# Fitting a nanobody to a cupin domain

How can one binder satisfy a site where aromatic rings and aliphatic side chains lie among charged groups and exposed backbone? Burying nonpolar surface is generally favorable, but a polar group stripped of water needs a new partner. Here a nanobody (VHH) meets that problem on an (S)-ureidoglycine aminohydrolase cupin domain-containing protein. None of these binders has been made or tested; all structures and outcomes are computed.

Target sequence: MTTPNFLSVDTDSVEPEAGAPAPDRLISGDPKFRTWNVEERDGGLYAGIWESTPGKWRIVYDEWEFCHILSGVSVISEDGGEARTVRAGDSFVLRPGFKGSWEVLETTRKEYVIKL

Starting nanobody: QVQLQESGGGLVQPGGSLRLSCAASGFTVSEAYMSWVRQAPGEGREWVSYISADSSSIYYADSVKGRFTIARDNVKNTLYLLMDSLKSDDTAVYYCAREIGEVDSQIFLPGRYVWGQGTQVTVSS

Folding the sequences together gives this model.
Amino acid sequence: MTTPNFLSVDTDSVEPEAGAPAPDRLISGDPKFRTWNVEERDGGLYAGIWESTPGKWRIVYDEWEFCHILSGVSVISEDGGEARTVRAGDSFVLRPGFKGSWEVLETTRKEYVIKL
Amino acid sequence: QVQLQESGGGLVQPGGSLRLSCAASGFTVSEAYMSWVRQAPGEGREWVSYISADSSSIYYADSVKGRFTIARDNVKNTLYLLMDSLKSDDTAVYYCAREIGEVDSQIFLPGRYVWGQGTQVTVSS
Repeated sequence: MTTPNFLSVDTDSVEPEAGAPAPDRLISGDPKFRTWNVEERDGGLYAGIWESTPGKWRIVYDEWEFCHILSGVSVISEDGGEARTVRAGDSFVLRPGFKGSWEVLETTRKEYVIKL
Repeated sequence: QVQLQESGGGLVQPGGSLRLSCAASGFTVSEAYMSWVRQAPGEGREWVSYISADSSSIYYADSVKGRFTIARDNVKNTLYLLMDSLKSDDTAVYYCAREIGEVDSQIFLPGRYVWGQGTQVTVSS
């Protein structure tokens, strides 16, 4: 298989990997994840698309993540801080040390870039 | 150095059972999230099961619930996957994985894990 120097980030060229929050992180609902990890480079660099059905779970980050919301509605809350509603077209960064929760109100799909 | 070595795979008929083992070195299996992940030819990886360090949280994929059991033996420093009622859809390479940092509850990132070499399970009549 050839890997060109231009790489589209989409759901067509890779099979998604299924997932769900760890049971000790789940707060409510029964969210189901799909992840299309389209790019992986040395040094812990990832780019792809992620999707979750409704639910709420605890997030604890030791990575850096850029997010761009493609569709849906989610609420991201930081411990001791603010809750933020994110929707299609919104972009944001979650930095190492972020602790809080992610709640999906309407099935949410995002593009991401992650650096471990 | 952290290392994982799987064993116990093989050829089995539908309805059969297997016990996979994952011998760990360089860390204690009771100190980390431990997982079983499988990959069939031409398919993405499937997170089959994991167990938290204190065993308070155990996950099974819907496709294996009621048939597979994750367990660990702290004396032998070994993780197990007990597989019953095997089906042809269970044919895959099974990997043991140890999480390097805290488990990311959203996105699977292979670089967050130390992986074993895998053991082949083939379910065929």

Numbering is sequential along each chain, with no antibody scheme applied. Each trial alters the reference, meaning the best design so far, which is initially the starting nanobody.

## The loops around the site

Problem 1. Binder Tyr33, in CDR1, hydrogen-bonds to target Asp24, while binder Ser105, in CDR3, only grazes the target. With Tyr33 to Lys and Ser105 to Thr, how would the binder fare?

Solution. Likely on par with the reference, which stays. Lys33 loses the hydrogen bond and Thr105 settles against target Glu63. The changes may offset each other, or each may matter little.

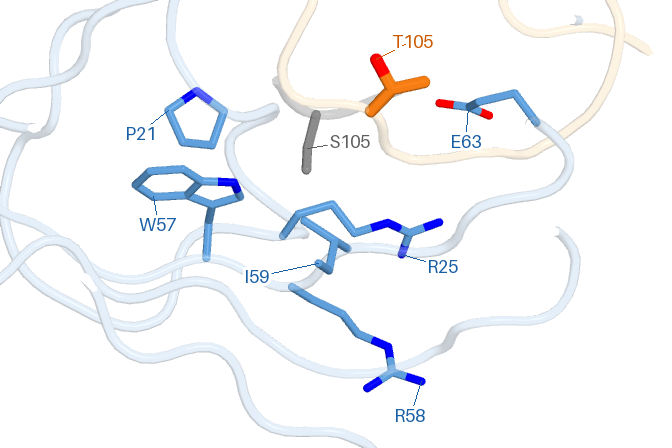
Ser105 to Thr, with the old side chain gray, the new one orange, and target residues including Arg25, Trp57 and Glu63 blue. The close-ups each come from a single predicted structure, whose polar contacts are dashed; the text goes by what most predictions agree on, which may be fewer bonds.

Problem 2. Binder Asp104, in CDR3, sits near the like charge of target Glu63. What is the likely effect of Asp104 to Asn?

Solution. Likely no real difference in binding, so Asp104 remains. The amide removes the charge but finds no steady partner, and binder Gln106 loses its hydrogen bond to target Tyr61. Relieving this repulsion seems insufficient by itself.

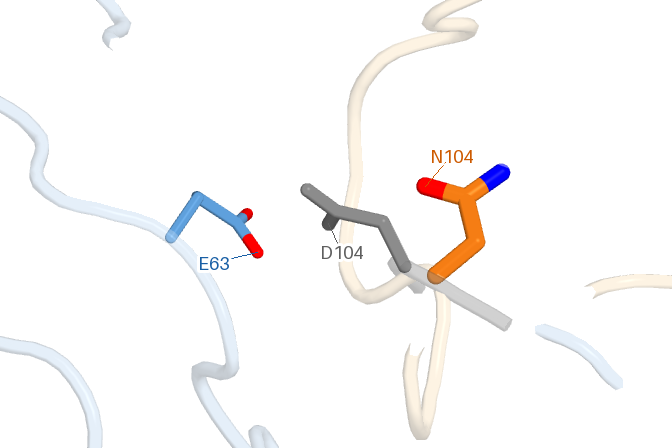
Asp104 to Asn beside target Glu63.

Problem 3. Binder Ile58, in CDR2, just brushes target Pro23. Does Ile58 to Phe sacrifice binding strength?

Solution. No, predicted strength is preserved, and the reference stands. The ring makes no lasting target contact, which suggests that extra nonpolar surface here has nothing to cover.

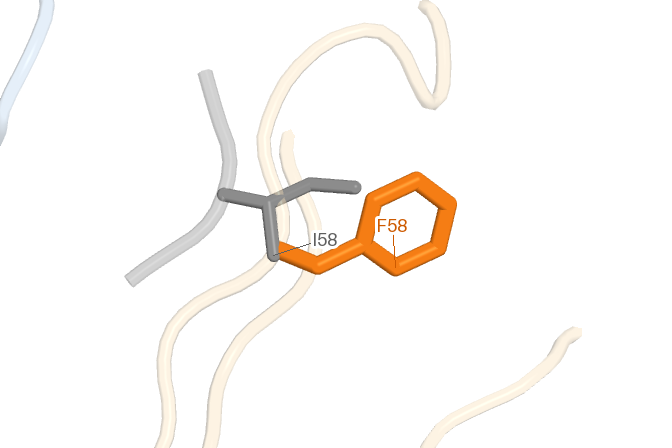
Ile58 to Phe, with no target residue close enough to draw.

## CDR3 at the aromatic pocket and its rim

Problem 4. Binder Gln106 lies against target Trp50, Trp57 and Trp102, with hydrogen bonds to target Trp50, Tyr61 and Lys110. Is the effect of Gln106 to Phe on affinity positive, negative or null?

Solution. Positive in the prediction, and large; this design becomes the reference. Phe106 gives up those hydrogen bonds, keeps the tryptophan contacts, and adds packing with target Phe33, Ile59 and Tyr61. A flat, rigid ring probably fills this aromatic pocket better than a flexible amide, and it costs less to take out of water.

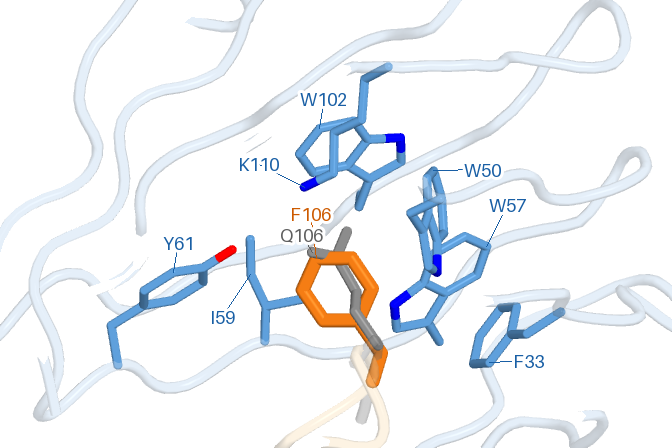
Gln106 to Phe among target Phe33, Trp50, Trp57, Tyr61 and Trp102.

Problem 5. In the new reference, binder Asp104 forms a salt bridge with target Arg25 and a backbone-to-backbone hydrogen bond with target Val60. How does Asp104 to Tyr look for binding?

Solution. Promising: predicted binding improves, and Tyr104 is carried forward. It keeps the backbone bond and lies across target Arg25, Arg58, Ile59 and Val60. Arginine offers a hydrocarbon stem and a flat head as well as a charge, so broad contact with a ring plausibly outweighs the lost salt bridge.

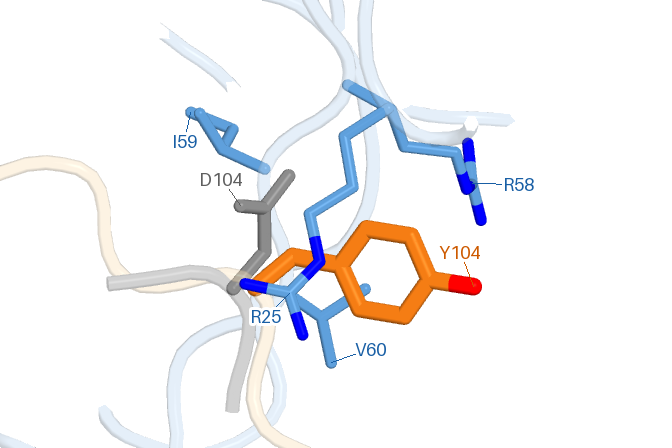
Asp104 to Tyr with target Arg25, Arg58, Ile59 and Val60.

## CDR2 along target Ala20 to Asp24

Problem 6. Binder Tyr50 hydrogen-bonds to the backbone of target Ala20 and rests on target Ala22. Were the binder to carry Tyr50 to Lys, how would it fare?

Solution. Likely far worse than the reference, so the change is dropped. Lys50 only skims both alanines, and the binder's framework Trp47 loses a hydrogen bond to target Glu17. A flexible, charged chain seems a poor substitute for a ring against these small nonpolar residues.

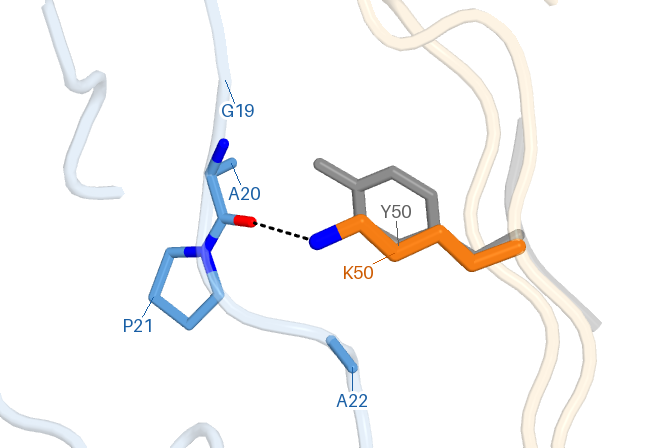
Tyr50 to Lys beside target Gly19, Ala20, Pro21 and Ala22.

Problem 7. Binder Tyr59 covers target Ala20 and Pro23. What is the likely effect of Tyr59 to Ile?

Solution. Likely a large loss in binding; Tyr59 stays. Ile59 reaches only the proline, and binder Arg45 and Trp47 lose their backbone hydrogen bonds to target Ala18. The long, flat tyrosine may help hold this target segment in line with the framework.

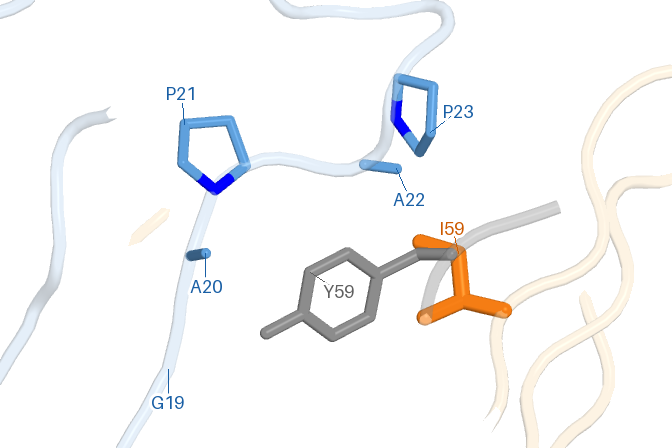
Tyr59 to Ile with the target segment from Gly19 to Pro23.

Problem 8. Binder Ser57 touches target Asp24 and hydrogen-bonds to its backbone. Does Ser57 to Met sacrifice binding strength?

Solution. Yes, much predicted strength is sacrificed, and serine is retained. Met57 contacts target Pro23 and Asp24, but the hydrogen bond is gone and binder Tyr33 loses its packing with target Arg25. Added bulk apparently cannot replace a well-placed hydroxyl.

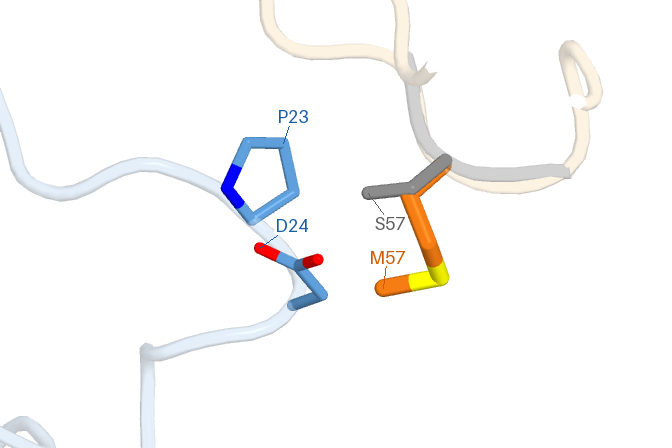
Ser57 to Met next to target Pro23 and Asp24.

Problem 9. Binder Tyr50 offers its hydroxyl to target Ala20 and its ring to target Ala22. Is the effect of Tyr50 to Trp on affinity positive, negative or null?

Solution. Strongly negative, as modelled, so the reference holds. Trp50 covers both alanines but lacks the hydrogen bond, and binder Trp47 loses its bonds to target Glu17 and Ala18. Taken with the lysine trial, this suggests that the position depends on tyrosine's particular size and hydroxyl.

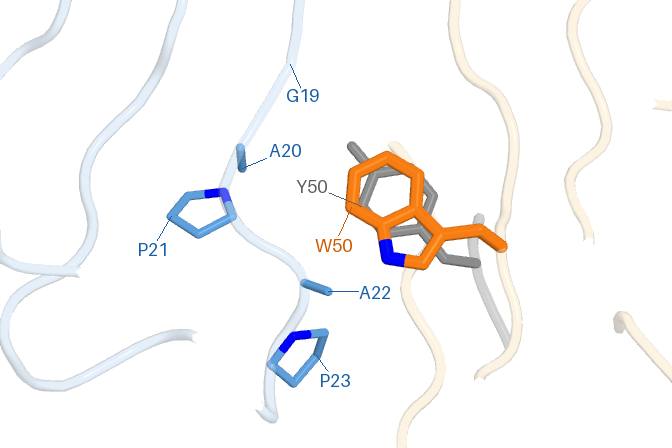
Tyr50 to Trp with the target segment from Gly19 to Pro23.

## CDR3 across the target's strands

Problem 10. Binder Leu109 nestles against target Tyr46, Ile114 and Leu116. How does Leu109 to Gln look for binding?

Solution. Poor; predicted binding deteriorates sharply, and leucine stays. The modelled complex is too uncertain for its contacts to be read. Placing a polar amide on a nonpolar patch is a plausible cause, though no reliable structure supports it.

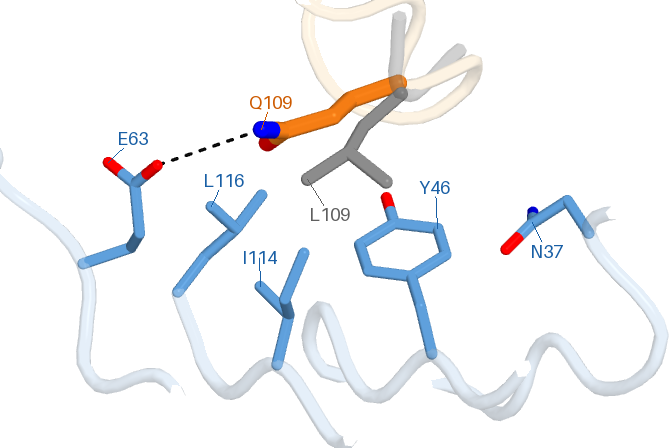
Leu109 to Gln with target residues including Tyr46, Ile114 and Leu116.

Problem 11. Binder Ser105 makes only glancing contact with target Arg25, Val60 and Glu63. How would a binder carrying Ser105 to Arg fare?

Solution. Likely far worse than the reference, and it is set aside. Arg105 finds no stable partner, while binder Tyr33, Arg45 and Trp47 each lose a contact. Since threonine is tolerated in the first trial, the trouble may be size: a long side chain could push the binder out of position.

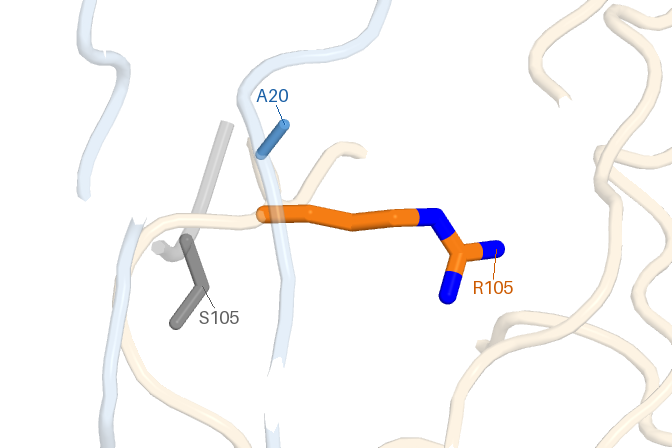
Ser105 to Arg, with the old binder laid onto the new pose and target Ala20 drawn.

Problem 12. Binder Phe106 occupies the aromatic pocket, and binder Gly111 makes a backbone hydrogen bond to target Tyr46. What is the likely effect of Phe106 to His together with Gly111 to Asp?

Solution. Likely a gain in binding, and both changes enter the reference. His106 keeps ring contact with target Phe33, Trp50, Trp57 and Trp102, while hydrogen-bonding to target Trp50, Trp57 and Lys110. Asp111 retains the backbone bond to target Tyr46 and adds packing and side-chain hydrogen bonding there. Binder Ser105 now bonds to target Glu63. Histidine may combine phenylalanine's shape with glutamine's polarity, but neither change can be credited alone.

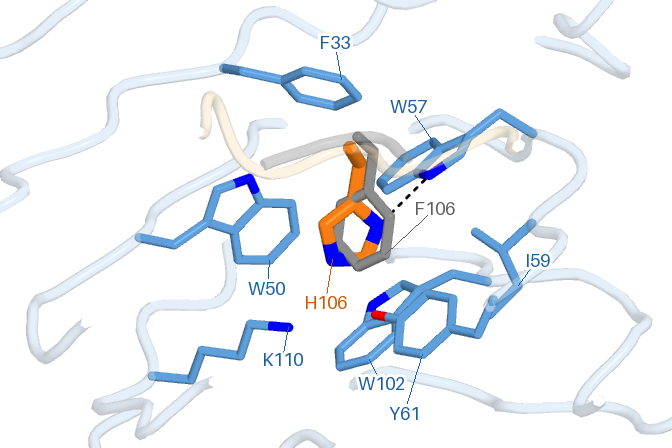
Phe106 to His among target Phe33, Trp50, Trp57, Trp102 and Lys110.

Problem 13. Binder Ser105 hydrogen-bonds to target Glu63. Binder Arg112 forms salt bridges with target Asp62 and Glu63 and leans on target Leu116. Does combining Ser105 to Tyr with Arg112 to Ile sacrifice binding strength?

Solution. Yes, the predicted sacrifice is large, and neither change is kept. Tyr105 scarcely reaches target Arg25, and Ile112 holds only the leucine contact. Losing both positions' polar links to the acidic loop may be responsible, as may bulk at binder position 105.

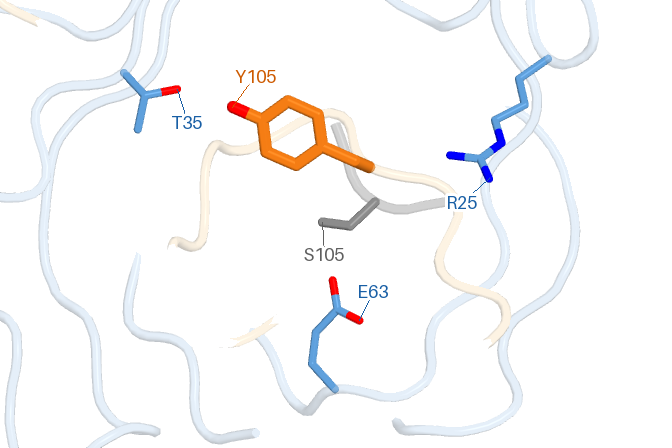
Ser105 to Tyr with target Arg25, Thr35 and Glu63.

Problem 14. Binder Tyr104 spans target Arg25, Arg58, Ile59 and Val60, while binder Asp111 bonds to target Tyr46. Is the effect on affinity of Tyr104 to Val plus Asp111 to Tyr positive, negative or null?

Solution. Negative by a wide computed margin, so the reference is unchanged. Val104 keeps its backbone bond but no longer reaches target Arg58. Tyr111 touches target Gly44 and Tyr46 without the former hydrogen bonds. Either loss could explain the result.

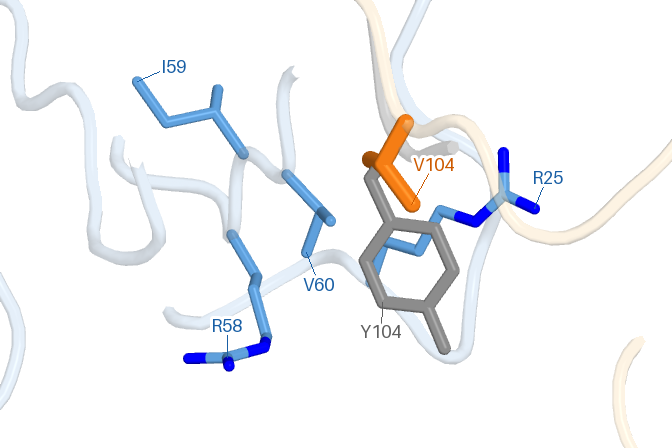
Tyr104 to Val with target Arg25, Arg58, Ile59 and Val60.

## Around the target's short helix

Problem 15. Binder Tyr50 engages target Ala20 and Ala22, and binder Tyr104 lies against target Arg25 and the strand from Arg58 to Val60. How does Tyr50 to Gln with Tyr104 to Phe look for binding?

Solution. Poor; expected binding falls steeply, and both tyrosines stay. Phe104 reproduces the tyrosine's contacts, whereas Gln50 loses the hydrogen bond and hardly meets target Ala22. Position 50 is the likelier cause, given the lysine and tryptophan trials, though this pair does not isolate it.

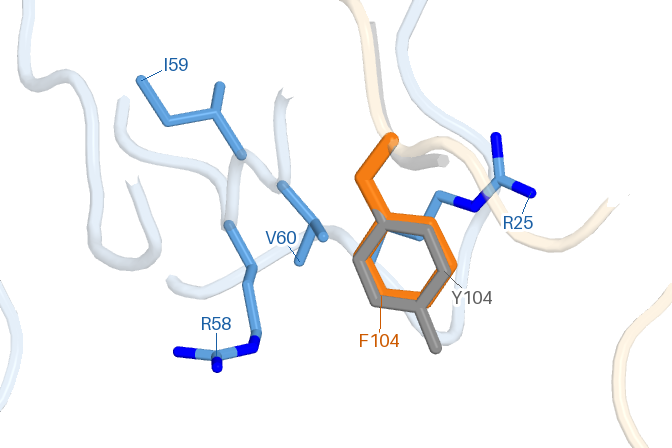
Tyr104 to Phe with target Arg25, Arg58, Ile59 and Val60.

Problem 16. Binder Ser57 still hydrogen-bonds to the backbone of target Asp24. Were the binder to carry Ser57 to Leu, how would it fare?

Solution. Likely worse than the reference, which stands. Like methionine, leucine meets target Pro23 and Asp24 but forfeits the hydrogen bond. Both results point to a preference for a small polar side chain.

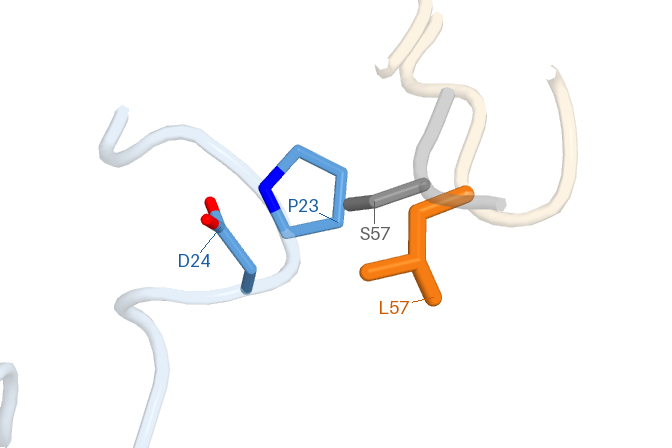
Ser57 to Leu next to target Pro23 and Asp24.

## The pocket and the acidic loop

Problem 17. Binder His106 packs and hydrogen-bonds within the pocket, and binder Pro110 rests on target Tyr46. What is the likely effect of His106 to Leu with Pro110 to Leu?

Solution. Likely a large loss in binding, so both are discarded. Leu106 touches the target's tryptophans and Ile59 but makes no hydrogen bonds, while Leu110 only brushes target Glu40 and Tyr46. The pocket may miss a flat ring, the loop may miss proline's rigidity, or both.

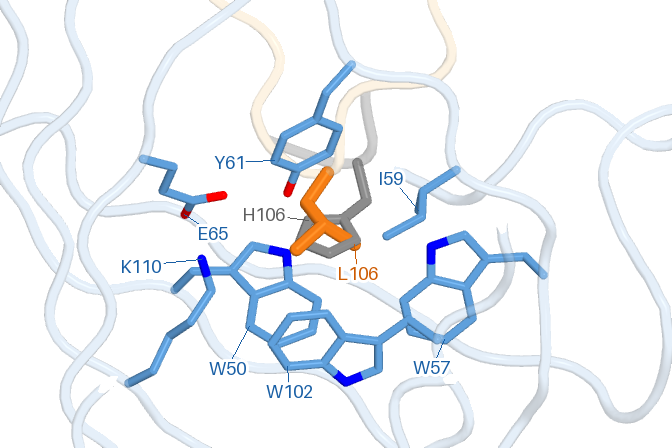
His106 to Leu among target residues including Trp50, Trp57, Ile59 and Trp102.

Problem 18. Binder Arg112 pairs with the charges of target Asp62 and Glu63 and contacts target Leu116. Does Arg112 to His sacrifice binding strength?

Solution. No, modelled strength is preserved, though the reference keeps arginine. His112 hydrogen-bonds to target Asp62 and lies against both it and target Leu116. The salt bridges thus appear replaceable, at least when a polar contact remains.

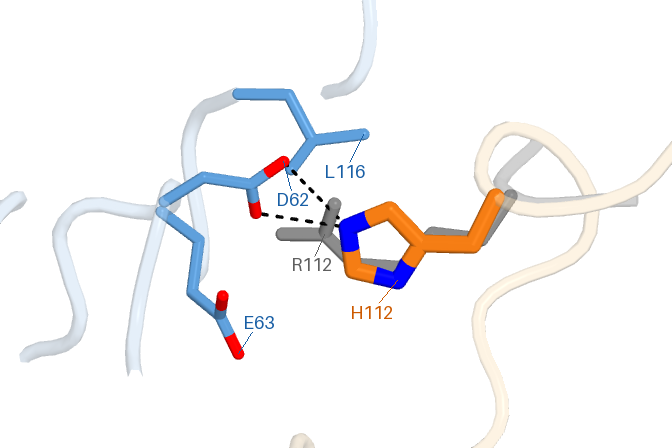
Arg112 to His with target Asp62, Glu63 and Leu116.

## The whole interface

The best design overall comes from trial 12. Relative to the start it carries Asp104 to Tyr, Gln106 to His and Gly111 to Asp, all in CDR3. It is predicted to bind far better than the starting nanobody, and its interface is modelled with confidence.

Final sequence: QVQLQESGGGLVQPGGSLRLSCAASGFTVSEAYMSWVRQAPGEGREWVSYISADSSSIYYADSVKGRFTIARDNVKNTLYLLMDSLKSDDTAVYYCAREIGEVYSHIFLPDRYVWGQGTQVTVSS

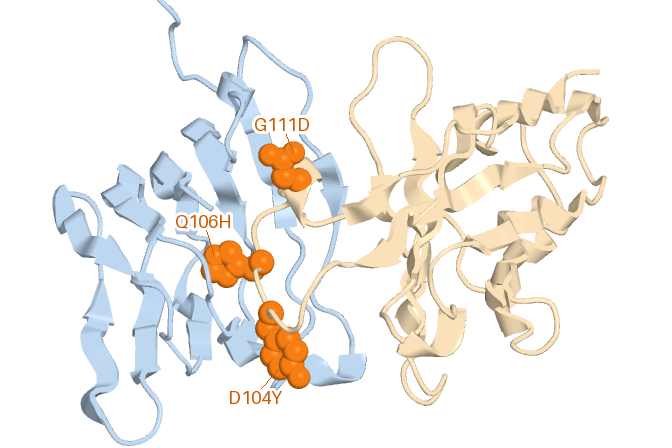
The final complex, with the target pale blue, the binder pale orange, and side chains that differ from the start as orange spheres.

The predictions favor a flat ring at binder position 106, inside the target's tryptophan-lined pocket: phenylalanine serves well, and histidine paired with Asp111 serves better. They also favor an aromatic side chain at binder 104, spanning target Arg25 and the neighboring strand. Further along CDR3, the preferred design has nonpolar Leu109 against target Tyr46 and Ile114, retains Pro110, and presents a hydrogen-bond donor at 112 to the acidic loop, where arginine and histidine do about equally well. In CDR2, the predictions favor tyrosines at 50 and 59 and a small hydroxyl at 57, fitted to the target segment from Ala20 to Asp24.

They disfavor bulk at binder 105, a polar amide at 109, larger nonpolar side chains at 57, and every tested replacement of those CDR2 tyrosines. Trading a polar contact for packing is predicted to pay in the pocket and on its rim, but is best avoided where CDR2 hydrogen-bonds to the target's backbone.